Q: The target is UPF0178 protein GSU0171, with this sequence: MKIWIDADACPRAVKEILFRASTRLRVPLCLVANRSLAKHAGPLVESVVVADGFDVADDYIAEHAAPTDLVVTADVPLAARIVAKGGVALDPRGELYSEESIGERLAMRDLLSELRDTGMIQGGGPAPFSMSDRNRFASALDSLLHRMLRR

The starting minibinder is: SEALKRRILSLIELSLKYPEKRLAYYLQLGNAILLTGNKRLIRKLHRIVQAAAKIAKDDPDFMAGYKKYLAAYREVMKAGSQEEAARVAERFQ

Computed backbone of the complex, before any changes:
């Protein structure tokens, strides 16, 4: 079992939690980025360098993550690809993705786009990443990894 | 109305700020959007409320609220005008 992230897209606080969890639970952590991250290399931290470009890291993760692996991502399309192949995807704010929650999130983004286009709202982007989000992610990750490692 | 627009924006902002509570905010948003009488917006938000009901199918408090929302939705969608739809929606408050 291995954990995958797009290291360029992942919040710093989430990466720090993942580094600690990887060390404590002896879980390999694969960082996909367009440059080497050797300074963050723990004993189980792998660095995969991919070409620069739109979605290159996501495509790599979707192709190489096994169904027994964990993907941590805020990107709903990537999460959809992982869940569709029977894999596990976790949101950086601590929610586990499902087919149902992916559908709900995509529909909400479509509604927000229309509300902005018609001038009914302005903004409506995500709130800043908070200490509460950090704590929910840490708790959700710990629970999830204990379940996944018992197999 | 401006008050309704402010309530809609507030519910959207709450759903984004507290993502662990978003399904309850979506249900409130569904009921608020009915008051616009705008069938296009109502249909778009209905898809979100339906998805929320699938996620929360084992939550009896959510599902009771969903049943009430559906009753209102059905009657609102029968209306022949936006104004009539909005009046119908007000009766279900």
């Amino acid at each position: 079992m291995k954990i995958w992230i797009d290291a360029d897209a992942c919040p710093r606080a989430v990466k720090e939690i993942l580094f600690r969890a990887s060390t404590r639970l002896r879980v390999p952590l694969c960082l996909v980025a367009n440059r080497s991250l050797a300074k963050h290399a723990g004993p189980l931290v792998e660095s995969v360098v991919v070409a620069d470009g739109f979605d290159v890291a996501d495509d790599y993760i979707a192709e190489h993550a096994a169904p027994t692996d964990l993907v941590v991502t805020a990107d709903v399309p990537l999460a959809a690809r992982i869940v569709a192949k029977g894999g596990v995807a976790l949101d950086p704010r601590g929610e586990l993705y499902s087919e149902e929650s992916i559908g709900e999130r995509l529909a909400m983004r479509d509604l927000l786009s229309e509300l902005r286009d018609t001038g009914m709202i302005q903004g409506g982007g995500p709130a800043p990443f908070s200490m509460s989000d950090r704590n929910r992610f840490a708790s959700a990750l710990d629970s999830l990894l204990h379940r996944m490692l018992r197999r | 109305s401006e008050a309704l627009k402010r309530r809609i924006l507030s519910l959207i902002e709450l759903s984004l700020k507290y993502p662990e509570k978003r399904l309850a905010y979506y249900l409130q948003l569904g009921n608020a959007i009915l008051l616009t009488g705008n069938k296009r917006l109502i249909r778009k938000l209905h898809r979100i409320v339906q998805a929320a009901a699938k996620i929360a199918k084992d939550d009896p408090d959510f599902m009771a609220g969903y049943k009430k929302y559906l009753a209102a939705y059905r009657e609102v969608m029968k209306a022949g005008s936006q104004e009539e739809a909005a009046r119908v929606a007000e009766r279900f408050q």

A: All structures and outcomes here are predicted rather than measured, so real binding may differ.

Q: Binder R22, in helix 2, forms salt bridges with target E95 and E104, close to the like-charged R105. How should R22->Y rank against the start?

A: Far below it in predicted binding, so R22 stays. The complex cannot be modelled with confidence. Neutral tyrosine probably cannot replace arginine's pairing with the glutamates.

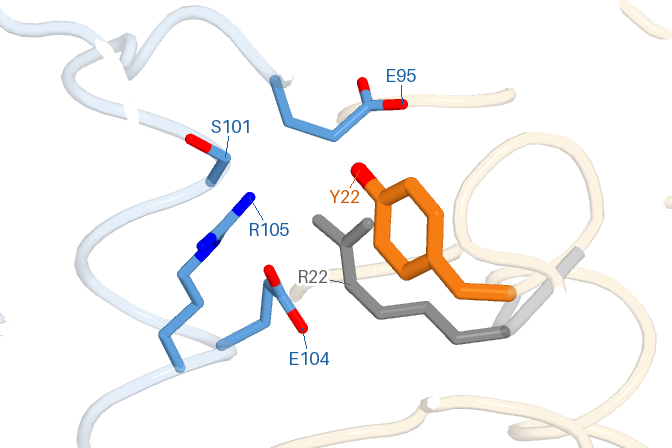
R22->Y, with the old side chain gray, the new one orange, and target E95, S101, E104 and R105 blue. The close-ups each come from a single predicted structure, whose polar contacts are dashed; the discussion ignores those that don't recur across predictions.

Q: Binder L16, in helix 1, rests against target G124. Can I order L16->Y without worrying about losing binding?

A: Yes, binding is predicted to improve, making this the best design so far. Tyrosine lies along the target's G125 and P126, and binder I12, P19 and R47 gain contacts. A better fit around this target loop may contribute.

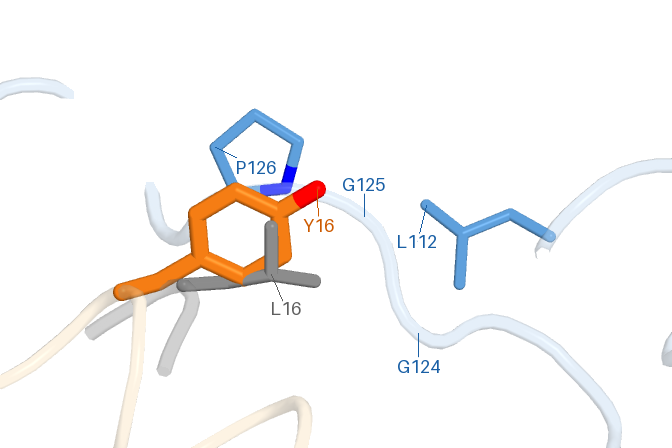
L16->Y beside target L112, G124, G125 and P126.

Q: With Y16 carried forward, binder R22 still pairs with target E95 and E104. How does R22->P change binding?

A: It sharply erodes predicted binding. Proline makes no lasting target contact, and binder A51 loses its contact with target E104. As with tyrosine, the missing charge is a likely cause, and proline may also distort the helix.

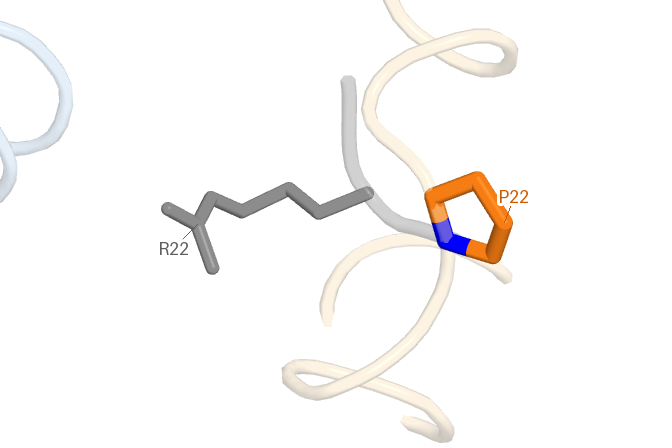
R22->P, with the old binder laid onto the new pose.

Q: Binder K17, in helix 1, only grazes target R136. What affinity change is expected for K17->Q?

A: None to speak of, and a mutation that merely ties is not kept. Glutamine also just brushes R136, suggesting that this position contributes little.

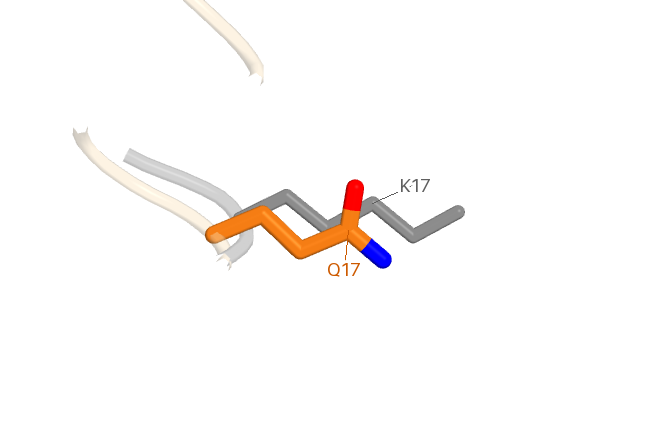
The K17->Q site on the binder.

Q: Binder T36, in helix 2, hardly reaches target M120. Where should T36->I rank?

A: Level with the best design so far in predicted binding. Isoleucine settles against M120, while binder I33 meets target L111 and binder E20 pairs with target R136. The added contacts bring no clear benefit.

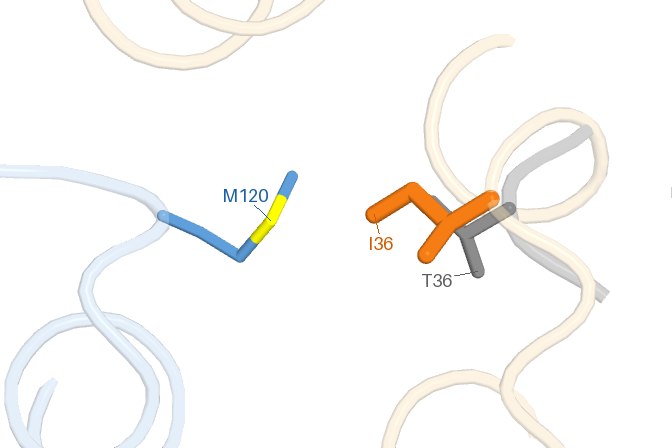
T36->I beside target M120.

Q: Binder I8, in helix 1, sits against target L115. Is I8->D safe to order?

A: No, binding is predicted to drop steeply. Aspartate has no stable target contact, and binder I12, R40 and L41 lose packing, although K44 gains a salt bridge. A charge beside this hydrophobic patch probably pays heavily for shedding water.

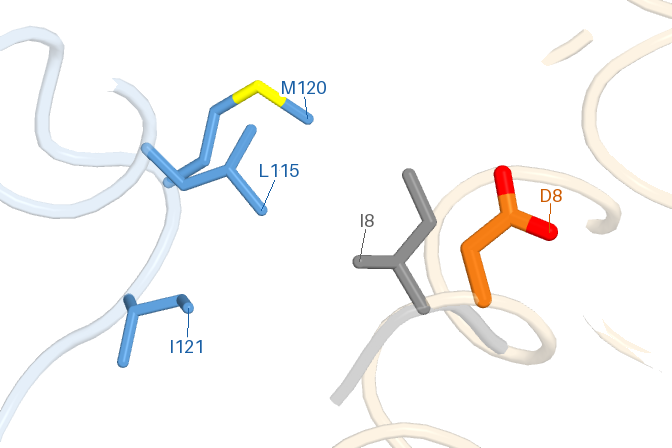
I8->D with target L115, M120 and I121.

Q: Binder R47, in helix 3, forms a salt bridge with target D110. What does R47->K do to binding?

A: It leaves predicted binding as is. Lysine gives up the bridge and only skims target A107, so that pairing seems dispensable.

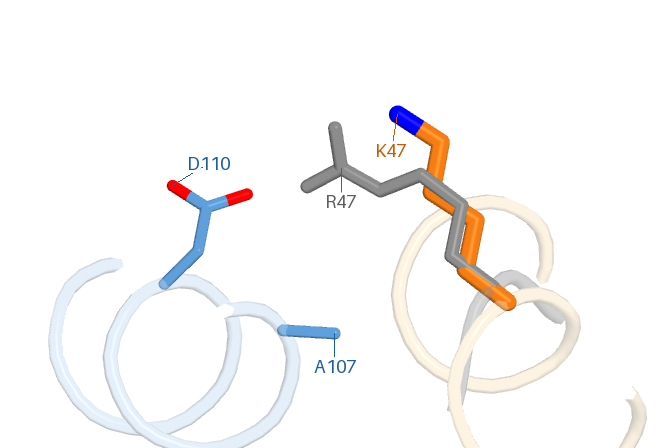
R47->K near target A107 and D110.

Q: Binder L9, in helix 1, leans on target I121. What is the expected affinity change for L9->Q?

A: Essentially none. Glutamine keeps that contact and hydrogen bonds to the backbone of target Q122, while binder I12 also reaches I121. These gains may offset the loss of a hydrophobic side chain.

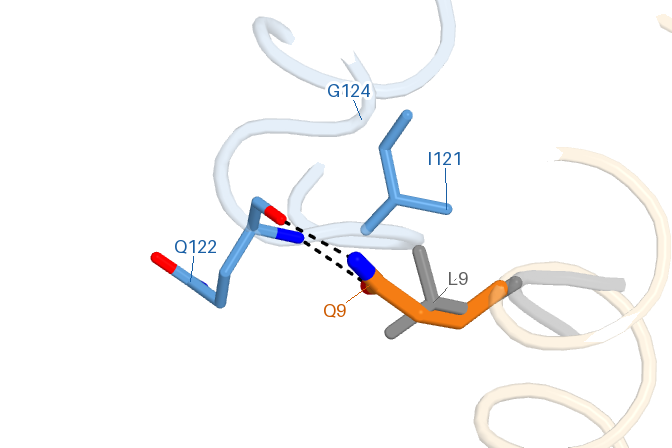
L9->Q with target I121, Q122 and G124.

Q: Binder A51, in helix 3, lies against target E104. How should A51->N rank?

A: About even with the best design so far, by prediction. Asparagine only brushes target E100 and E104, and binder R47 loses its salt bridge. Close packing here appears unnecessary.

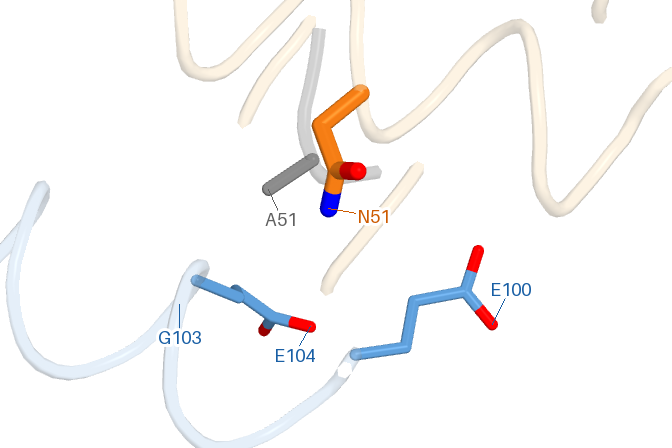
A51->N near target E100, G103 and E104.

Q: Binder Y16 covers target G125 and P126. Can I order Y16->G without losing binding?

A: Yes, predicted binding holds steady, though Y16 stays in the design. Glycine makes no consistent contact, and binder I12 leaves target G124. The ring's contacts therefore do not by themselves explain tyrosine's advantage over leucine.

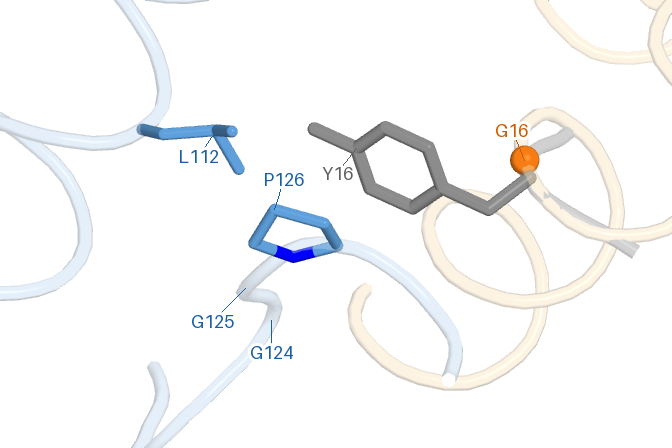
Y16->G with target L112, G124, G125 and P126.

Q: Binder I12, in helix 1, nestles against target L112 and G124. Briefly, how does I12->W change binding?

A: It badly weakens predicted binding. No reliable bound arrangement emerges, plausibly because tryptophan is too bulky for the space between the target's helix and loop.

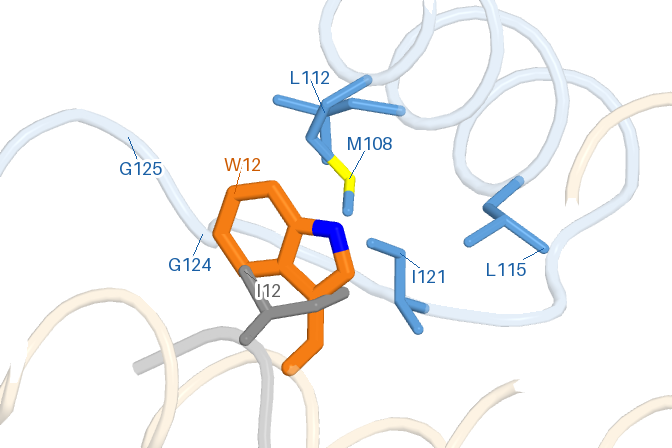
I12->W among target M108, L112, L115, I121 and G124.

Q: Back at binder A51, which touches target E104, what affinity change is expected for A51->K?

A: Nothing appreciable. Lysine lies along target G103 and E104, and binder E20 and K44 gain salt bridges while R47 loses its own. The position seems to accommodate quite different side chains.

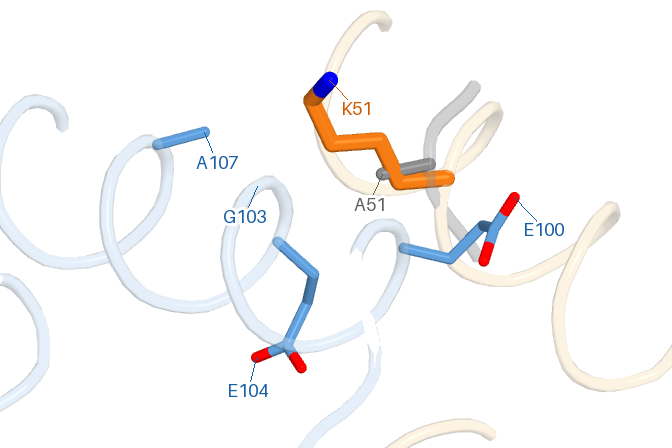
A51->K beside target E100, G103, E104 and A107.

Q: Binder P19, in a loop, touches target R136. Where should P19->D rank?

A: Alongside the best design so far in predicted binding. Aspartate forms a salt bridge with target R105 but also approaches the target's negative E95, so attraction and repulsion may cancel.

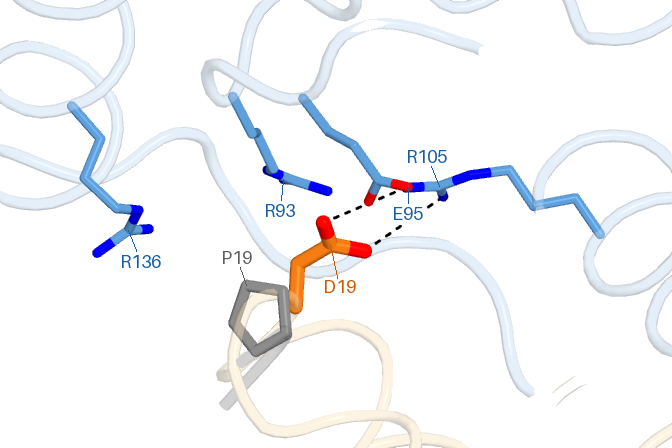
P19->D with target R93, E95, R105 and R136.

Q: Binder R40, in helix 3, rests on target E114 and forms a salt bridge with it. Can I safely order R40->N?

A: Yes, binding is expected to hold. The shorter asparagine scarcely reaches E114. The bridge may be worth little, as is common for charge pairs exposed to water.

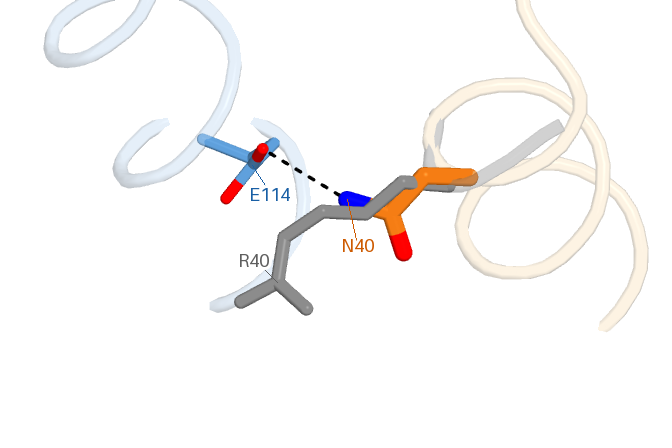
R40->N near target E114.

Q: Binder L23, in helix 2, has no persistent target contact. How does L23->Q affect binding?

A: It boosts predicted binding, so Q23 joins Y16 in the best design so far. Glutamine hydrogen bonds to target E104, which gives up its salt bridge to binder R22 and its hydrogen bond to binder Y26. Binder R47 also loses its bridge. Meanwhile, binder I12 and L29 reach target M108, and Y16 bonds to the backbone of target G124. The gain may reflect both an amide suited to the glutamate and closer packing nearby.

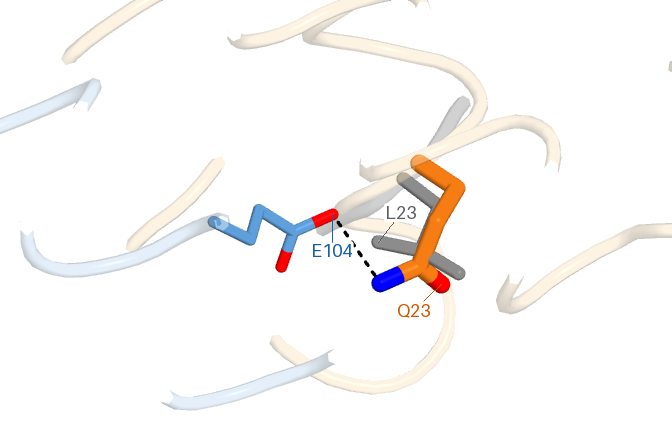
L23->Q beside target E104.

Q: In that design, binder I48, in helix 3, contacts target A107, M108 and L111. What is the expected affinity change for I48->V?

A: A large predicted increase, and the mutation is kept. Valine touches the same residues, while binder I8, Q23 and I33 gain packing against target L115, E104 and L111, respectively. Being a carbon smaller, it may let the surrounding helices seat more snugly.

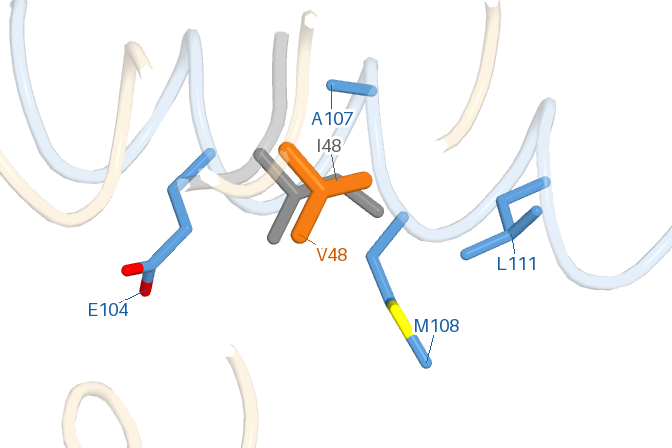
I48->V with target E104, A107, M108 and L111.

Q: Which design is best overall?

A: L16->Y/L23->Q/I48->V, which ranks far above the start in predicted binding. Its sequence is: SEALKRRILSLIELSYKYPEKRQAYYLQLGNAILLTGNKRLIRKLHRVVQAAAKIAKDDPDFMAGYKKYLAAYREVMKAGSQEEAARVAERFQ

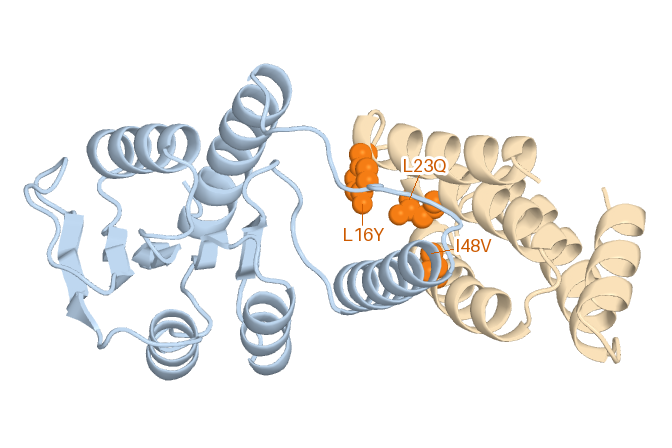
The final complex, with the target pale blue, the binder pale orange, and the side chains changed by L16->Y/L23->Q/I48->V as orange spheres.

Q: What does this target want from a binder?

A: The predictions favor modestly sized hydrophobic side chains against the target helix bearing A107, M108, L111, L112 and L115. On the binder, that means isoleucine at 8 and 12 and valine at 48. Binder Y26, L29, I33, L41 and L45 also line this surface, though no mutation tests them.

Beside that patch, they favor binder R22 pairing with target E95 and binder Q23 hydrogen bonding to target E104. At binder position 16, tyrosine is preferred to leucine, but glycine does about as well as tyrosine. Binder positions 9, 17, 19, 36, 40, 47 and 51 tolerate the mutations tried, so an extra contact alone is no promise of improvement.

The changes to avoid in the binder, by these predictions, are a negative charge at 8, a bulky ring at 12, and trading the arginine at 22 for tyrosine or proline.